The target is the flagellar FliJ protein from Saliterribacillus persicus.

Target sequence: MMAKEMVYEKILSFRETEKNEAQMHYQTSMEKFEAVALKLVDLLQKKEKYEEQYYRYLERNTDVSTINMYYNYLRKIEEDISQVQRKVNKARDDMNKKQDHLTTQHVEVKKIEKIIDRKRLQLLEHEEFEERKMMDDISTRQFLGNKGRG

Starting minibinder sequence: SLDRIVRFLFRLVVPPDEAEEAFRRMLEAVEDMDDDEVDRALIEELRARGFPLRLARRFLRMLREEFRRRRR

Folding the sequences together gives this model.
């Protein structure tokens, strides 16, 4: 009985190791996503700042050269946003894949835990059945022995 | 404004081909809500999409701080 429980415990330990590795990969992917997402936020903040300045210059009828300089810079910021947005999308997709993998590993651990619990319950039920059978046999021998000899 | 916050947040969270529709649906869903109700609805939507809760809260806070300074 102890040797068979040790086999399932070793299988559980192996599955928990796989889950922990998946957890680590997910954590790493989250950190990578956070880094590129922060870059995108910084670029969005920069864009908002320069757009505000651009419209202020338009309202003041500032010279065309200055207006064109801000317009061209805003276009460059948009190009940078597009590039970083693609990196964000890739990092998000990778993070989602790692999350799905981790979820799968969690399910595998739970399956093994359920098997272990079922085996323990089956052992307990068997021991209770054998105990009741032994008590019934004792009571029957006492009852039949008294009547048969009596 | 709220429009900008939701648009920027969804650019982080939702694939580009889905982002515009998701942002519009979200704005309609929260139209009559106060800021606390909006924040809870946004966080729940991101959680339902599987986005990490810690990151959702962090980025929502950052975006609200950014656009609070620019209100008139």
């Amino acid at each position: 009985m102890m040797a068979k429980e040790m086999v399932y415990e070793k299988i559980l330990s192996f599955r928990e190791t796989e889950k922990n590795e998946a957890q680590m990969h997910y954590q790493t992917s989250m950190e990578k996503f956070e880094a590129v997402a922060l870059k995108l936020v910084d670029l969005l903040q920069k864009k908002e700042k320069y757009e505000e300045q651009y419209y202020r210059y338009l309202e003041r009828n500032t010279d065309v050269s200055t207006i064109n300089m801000y317009y061209n810079y805003l276009r460059k910021i948009e190009e940078d946003i597009s590039q970083v947005q693609r990196k964000v999308n890739k990092a998000r997709d990778d993070m989602n894949k790692k999350q799905d993998h981790l979820t799968t590993q969690h399910v595998e651990v739970k399956k093994i835990e359920k098997i272990i619990d079922r085996k323990r319950l089956q052992l307990l039920e068997h021991e209770e059945f054998e105990e009741r059978k032994m008590m019934d046999d004792i009571s029957t021998r006492q009852f039949l022995g008294n009547k048969g000899r009596g | 404004s709220l429009d900008r916050i939701v648009r920027f947040l969804f650019r982080l969270v939702v694939p580009p081909d889905e982002a515009e529709e998701a942002f519009r649906r979200m704005l309609e869903a929260v139209e009559d809500m106060d800021d606390d109700e909006v924040d809870r609805a946004l966080i729940e939507e991101l959680r339902a999409r599987g986005f990490p809760l810690r990151l959702a809260r962090r980025f929502l806070r950052m975006l609200r701080e950014e656009f609070r300074r620019r209100r008139r």

All structures and binding outcomes here come from computation, not from measurement.

The first variant puts lysine in place of the binder's Leu12 and asparagine in place of its Phe51. Predicted affinity is far lower than that of the starting design, which serves as the reference until a variant improves on it. Leu12, in the binder's first helix, lies against the target's Ala37 and Val41, while Phe51, in a loop, meets the target's Phe33 and Met95. The variant cannot be placed reliably on the target. Polar side chains probably suit these nonpolar surfaces poorly, but the effects of the two changes cannot be separated.

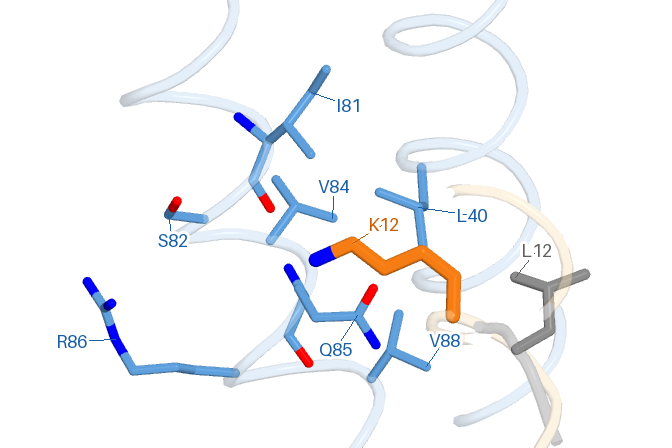
Lysine (orange) in place of binder Leu12 (gray), overlaid on the reference pose, with target residues including Leu40, Val84 and Gln85 in blue. In every panel, a dashed line is a polar contact in that particular model; the text follows the consensus of the predictions, so the two can differ.

Tyrosine in place of the binder's Phe51 is computed to be strongly unfavorable. No dependable binding arrangement emerges, although tyrosine adds only a hydroxyl group. The site beside the target's Phe33 and Met95 may lack either room or a hydrogen-bond partner for that group.

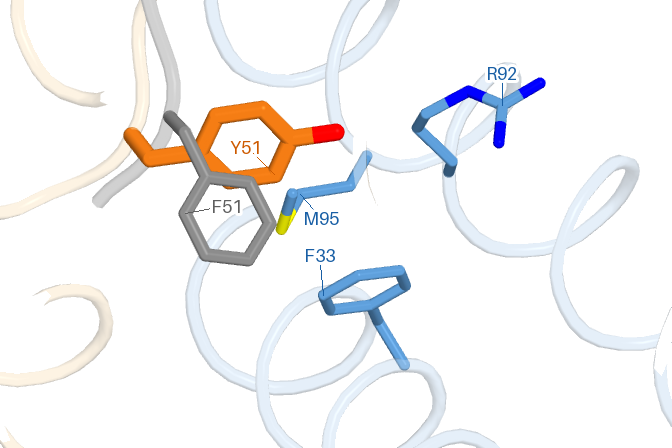
Tyrosine in place of binder Phe51, with target Phe33, Arg92 and Met95.

With aspartate in place of the same Phe51, predicted affinity is again far lower, and the binder's position is uncertain. A short, charged side chain is a poor substitute for a ring covering the target's Phe33 and Met95. Together with the tyrosine result, this suggests that the site prefers a wholly nonpolar partner.

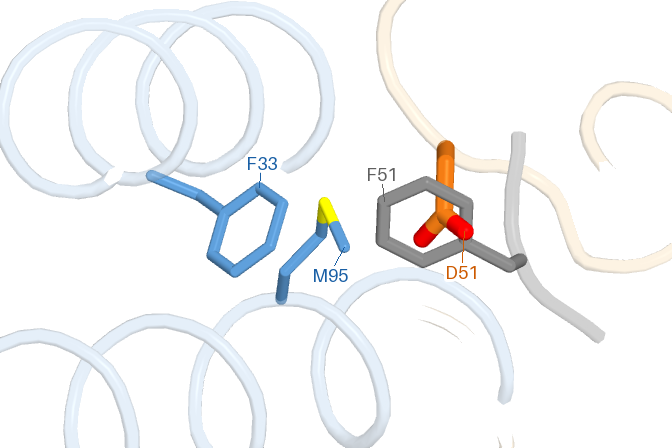
Aspartate in place of binder Phe51, with target Phe33 and Met95.

The next variant has isoleucine in place of the binder's Val13 and tyrosine in place of its Phe59. Its predicted affinity is much lower. In the reference, Val13 makes a backbone hydrogen bond to the target's Arg92, and Phe59, in the fourth helix, rests on the target's Glu34, Ala37 and Leu38. The variant yields no trustworthy complex to compare. Extra bulk at position 13, the hydroxyl at position 59, or both could be responsible.

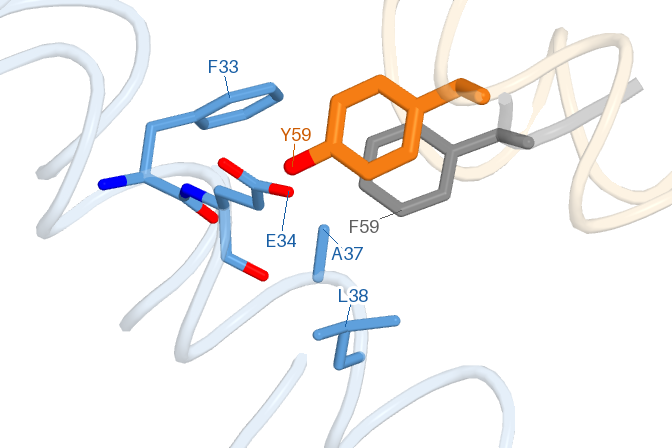
Tyrosine in place of binder Phe59, with target Phe33, Glu34, Ala37 and Leu38.

Arginine in place of Glu66, in the binder's fourth helix, is computed to be favorable. The glutamate simply lies against the target's Gln45. Arginine keeps that contact, adds a hydrogen bond to it, reaches the target's Val41 and forms a salt bridge with the target's Asp42. The binder's Leu63 also comes to rest on Val41. The gain plausibly comes from exchanging a negative charge near Asp42 for a long, positive side chain that donates hydrogen bonds. This variant becomes the reference.

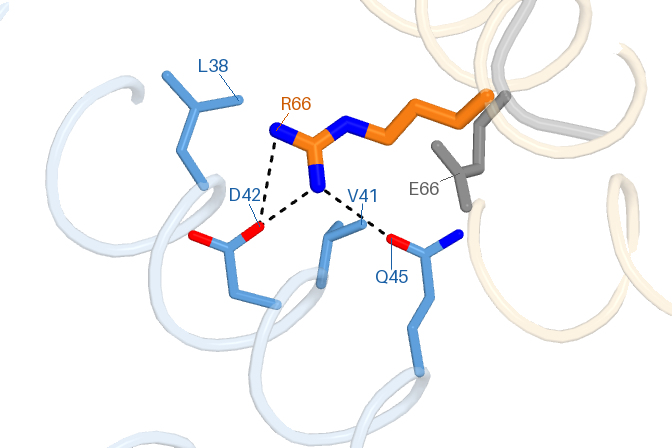
Arginine in place of binder Glu66, with the earlier binder overlaid on the new pose beside target Leu38, Val41, Asp42 and Gln45.

Combining tyrosine in place of the binder's Phe51 with lysine in place of its Phe59 gives far lower predicted affinity. The two reference rings together cover the target's Phe33, Glu34, Ala37 and Met95, whereas the variant finds no convincing position. Tyrosine at position 51 is already very damaging alone in the starting design, so this result says little about the lysine.

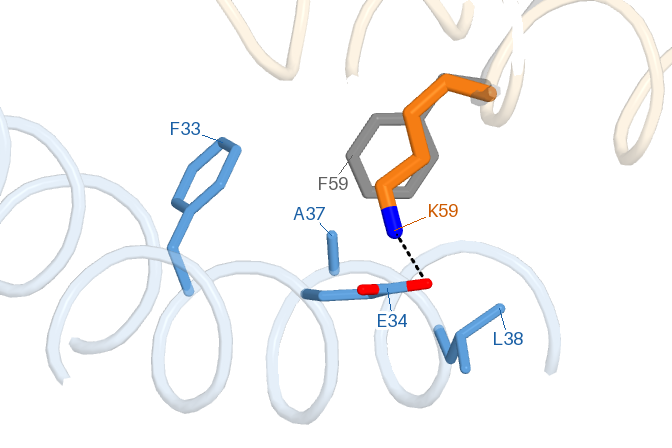
Lysine in place of binder Phe59, with target Phe33, Glu34, Ala37 and Leu38.

Predicted affinity is lower with lysine in place of Met62 in the binder's fourth helix. Methionine touches both Leu38 and Val41 of the target, while lysine retains only Leu38. Both side chains are long and flexible, but a charged tip is probably a poorer match for this hydrophobic patch.

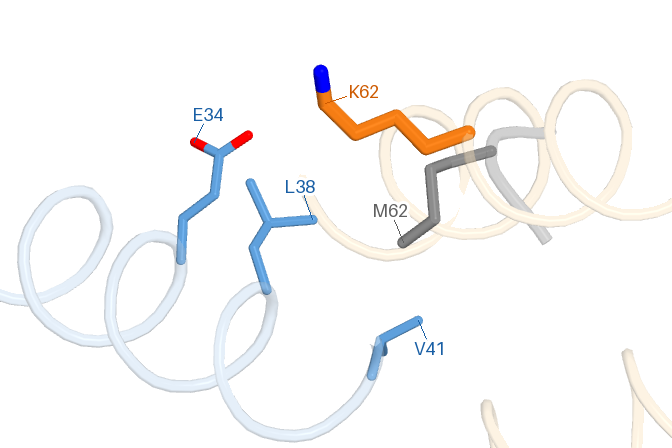
Lysine in place of binder Met62, with target Glu34, Leu38 and Val41.

A variant with tyrosine in place of the binder's Arg11 and aspartate in place of its Gly50 is computed to be unfavorable. Arg11, in the first helix, lies along the target's Leu44 and makes both side-chain and backbone hydrogen bonds to the target's Gln85. Tyrosine keeps the Leu44 contact but loses those bonds, although the binder's Pro16 now meets Gln85. Loop position 50 only grazes the target before and after. The lost bonds are a possible cause, but the pair does not isolate them.

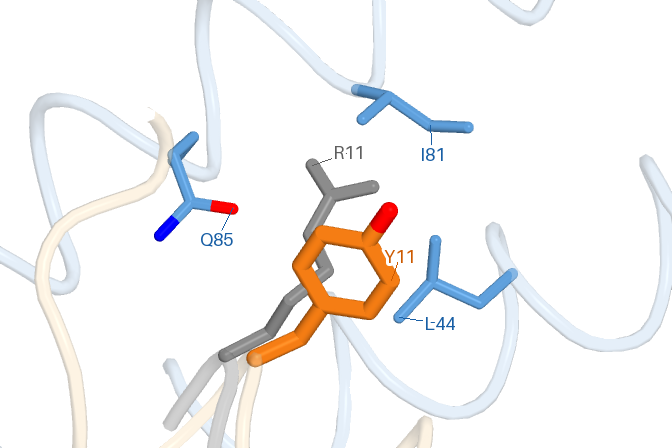
Tyrosine in place of binder Arg11, with target Leu44, Ile81 and Gln85.

On its own, tyrosine in place of the binder's Arg11 also lowers predicted affinity. Here the contact with the target's Leu44 and the backbone hydrogen bond to its Gln85 both survive, and the binder's Pro16 again meets Gln85. The side-chain hydrogen bond is what disappears, which suggests that arginine's polar end contributes something the ring cannot replace. The reference keeps Arg11.

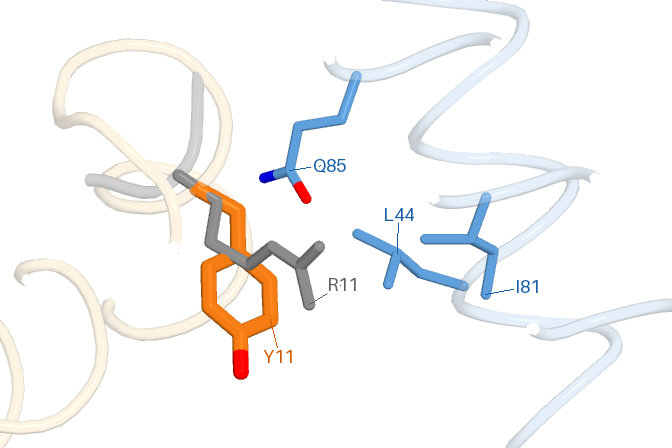
Tyrosine in place of binder Arg11, shown beside the target's Leu44, Ile81 and Gln85.

With valine in place of Leu12 and alanine in place of Val13, both in the binder's first helix, predicted affinity is higher. In the current reference, Leu12 contacts the target's Ala37, Leu40 and Val41. Valine instead meets the target's Phe33 and Ala37, preserving the backbone hydrogen bond to its Arg92. Position 13 only brushes Arg92 in either form, and the binder's Leu63 loses its contact with Val41. Smaller side chains may let the helix settle better near Phe33, but the contacts do not clearly explain the gain, and neither change can be credited alone. Both join Arg66 in the new reference.

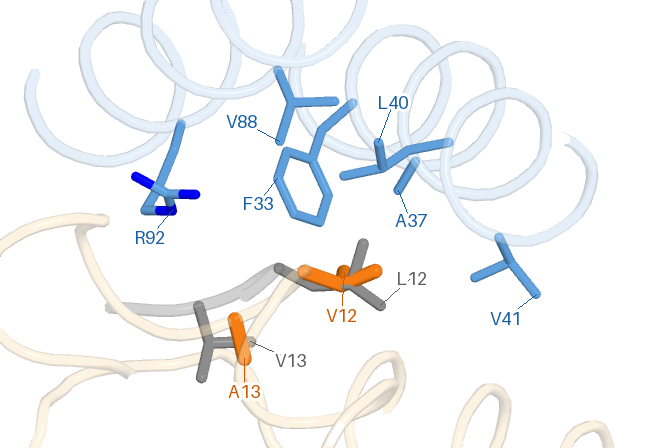
Valine in place of binder Leu12 and alanine in place of binder Val13, with target residues including Phe33, Ala37, Val41 and Arg92.

Arginine in place of Phe8, in the binder's first helix, is computed to be strongly unfavorable. Phenylalanine spreads over the target's Leu44, Gln45 and Glu48. Arginine keeps only Leu44 of these and hydrogen-bonds to the target's Gln85, with the binder sitting differently on the target. The flat ring seems to help seat the helix, and the new bond apparently does not compensate for its loss.

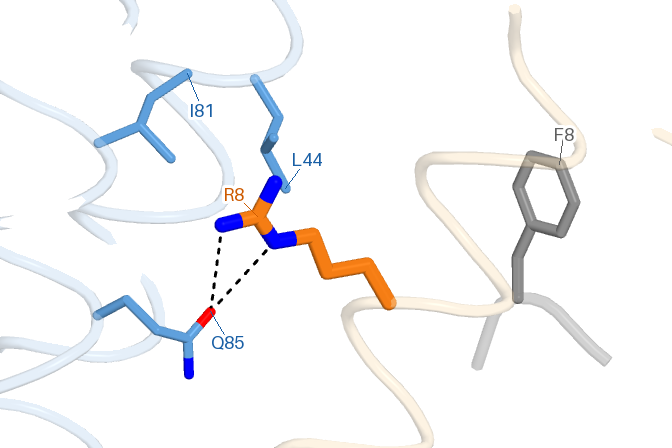
Arginine in place of binder Phe8, with the earlier binder overlaid on the new pose beside target Leu44, Ile81 and Gln85.

Isoleucine in place of the binder's Val14 leaves predicted affinity about the same. Either residue at this loop position makes only glancing contact with the target's Arg92, so the extra carbon probably has little to act on. The change is not kept.

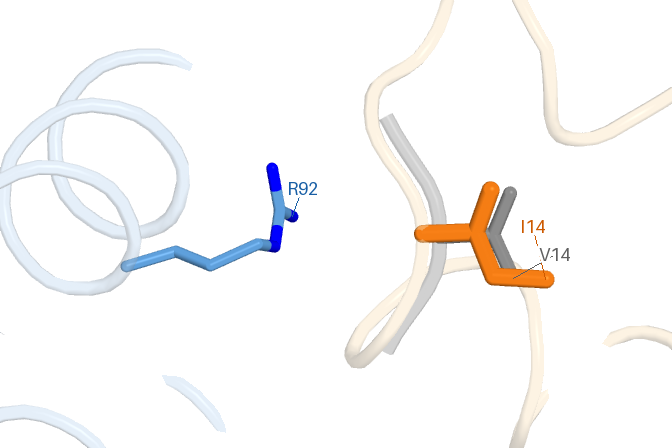
Isoleucine in place of binder Val14, with target Arg92.

Pairing arginine in place of the binder's Phe8 with alanine in place of its Phe67 gives lower predicted affinity. The binder again shifts, with Arg8 touching the target's Leu44 and bonding to its Gln85. In the fourth helix, alanine gives up the contact that Phe67 makes with the target's Gln45. The penalty is smaller than with Arg8 alone, a difference the contacts do not explain.

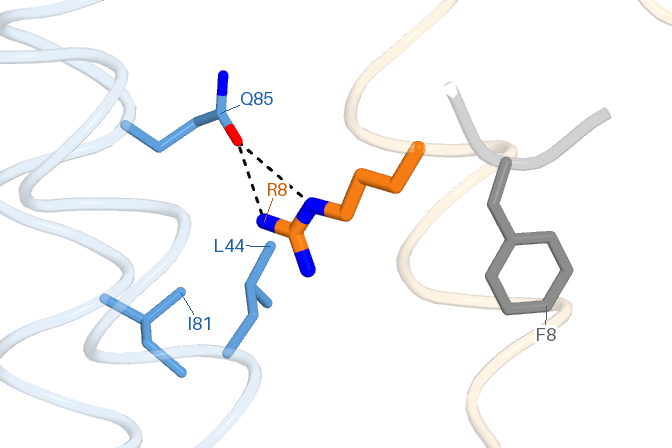
Arginine in place of binder Phe8, with target Leu44, Ile81 and Gln85 and the earlier binder superimposed on the new pose.

When arginine in place of the binder's Phe8 accompanies isoleucine in place of its Val14, predicted affinity is far lower. No reliable complex is obtained. Given how each change behaves alone, removing the ring from the target's Leu44, Gln45 and Glu48 is the likelier cause.

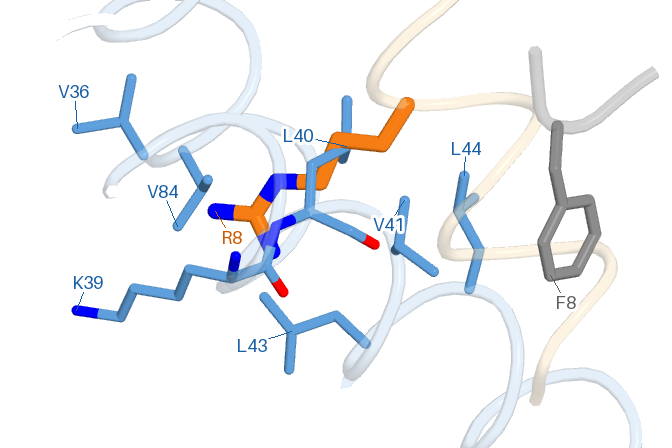
Arginine in place of binder Phe8, overlaid on the reference pose, with target residues including Leu40, Val41 and Leu44.

Alanine in place of the binder's Phe67, tried alone, is computed to be roughly neutral. The ring's contact with the target's Gln45 disappears, while the binder's Arg4, Phe59 and Met62 gain contacts with the target's Glu48, Val41 and Leu38, respectively. These may offset the loss, or the ring may contribute little to begin with. The reference retains Phe67.

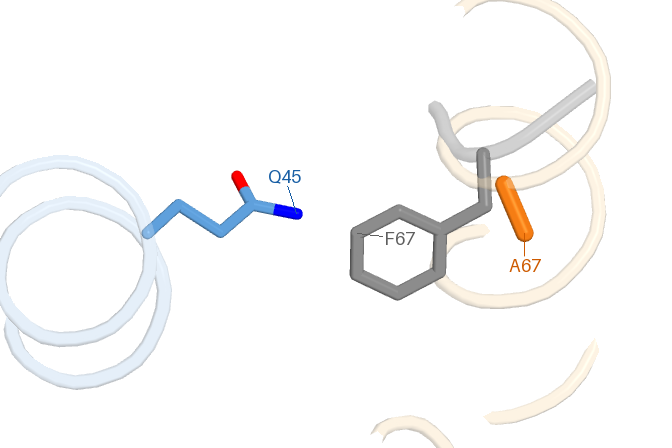
Alanine in place of binder Phe67, with target Gln45.

Lysine in place of the binder's Met62, now tested alongside Val12 and Ala13, is computed to be unfavorable. Methionine's contact with the target's Val41 gives way to a salt bridge with the target's Glu34, and the binder's Arg66 gains packing against the target's Gln45. Lysine loses Val41 in both backgrounds, suggesting that this nonpolar contact is worth more than the new charge pair.

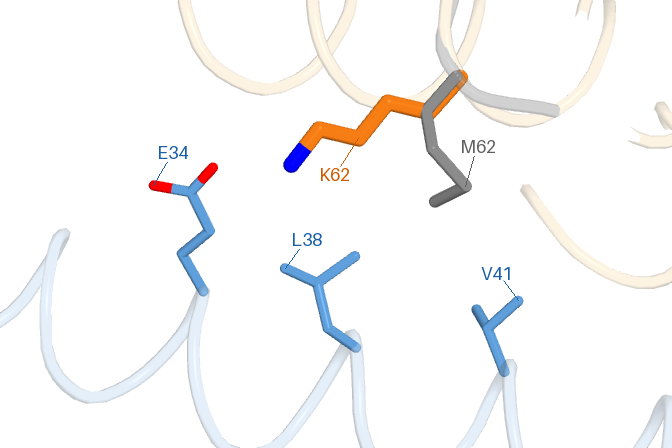
Lysine in place of binder Met62, shown beside the target's Glu34, Leu38 and Val41.

Predicted affinity is far lower with arginine in place of the binder's Phe8 and alanine in place of its Arg71. Once more the binder is repositioned, and Arg8 trades the ring's contacts with the target's Gln45 and Glu48 for a hydrogen bond to its Gln85. Position 71 has no consistent contact in either form, so Arg8 probably accounts for the result.

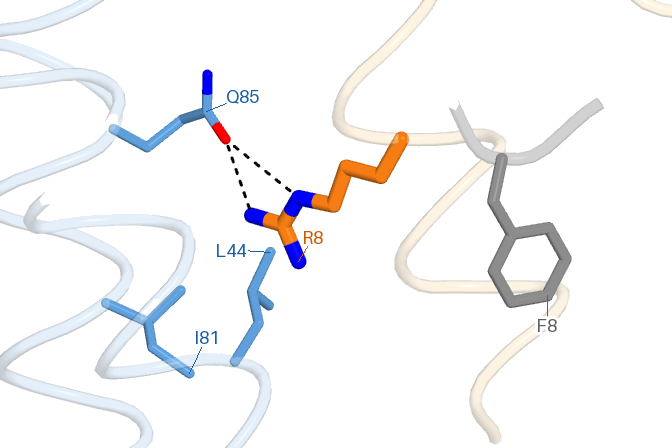
Arginine in place of binder Phe8 near target Leu44, Ile81 and Gln85, with the earlier binder laid over the new pose.

Methionine in place of the binder's Ser1 leaves predicted affinity essentially unchanged. Neither residue engages the target steadily from this end of the chain. The binder's Arg66 gains packing against the target's Gln45 without evident benefit, and the change is not adopted.

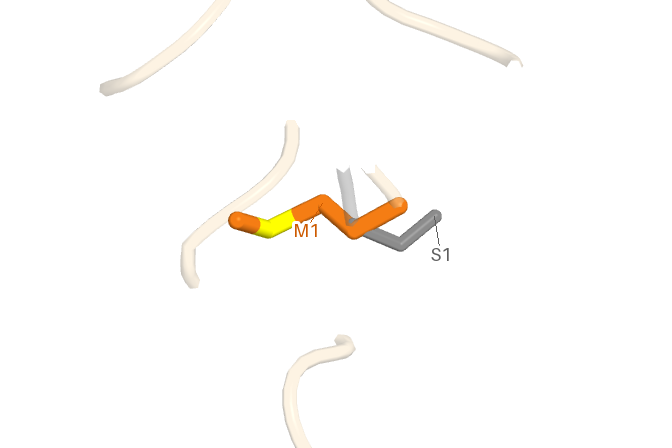
Methionine in place of binder Ser1, with no target residue near enough to be drawn.

The best design overall therefore carries valine in place of Leu12, alanine in place of Val13 and arginine in place of Glu66. Its predicted affinity is far higher than that of the starting design, and its interface is modelled with confidence.

Final sequence: SLDRIVRFLFRVAVPPDEAEEAFRRMLEAVEDMDDDEVDRALIEELRARGFPLRLARRFLRMLRERFRRRRR

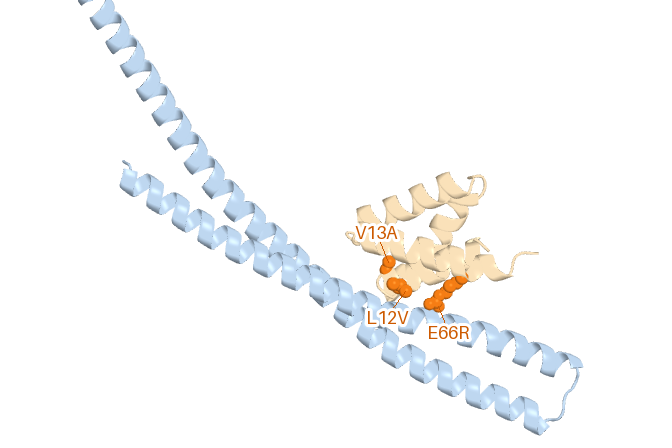
The whole final complex, with the target in pale blue, the binder in pale orange and the side chains that differ from the start as orange spheres.

Against this FliJ, the predictions favor a binder that covers the target's helices with closely fitted nonpolar side chains. Binder Phe51 lies on target Phe33 and Met95, supported by binder Pro52 and Leu55. Binder Phe8 lies on target Leu44, Gln45 and Glu48, and binder Met62 on target Val41. Binder Phe59 covers target Ala37 and Leu38, though it is never changed alone. At binder positions 12 and 13, the smaller valine and alanine are favored as a pair.

Around this core, the predictions favor arginines with specific partners: binder Arg11 with target Gln85, and binder Arg66 with target Asp42 and Gln45. Binder Arg4 and Arg58 also form modelled salt bridges, with target Glu48 and Glu34, but their value is untested. The single changes at binder positions 1, 14 and 67 make little difference. The changes to avoid, according to the predictions, are tyrosine at position 11, even one added hydroxyl at position 51, and the charged replacements at positions 8, 51 and 62, including those that gain a hydrogen bond or salt bridge.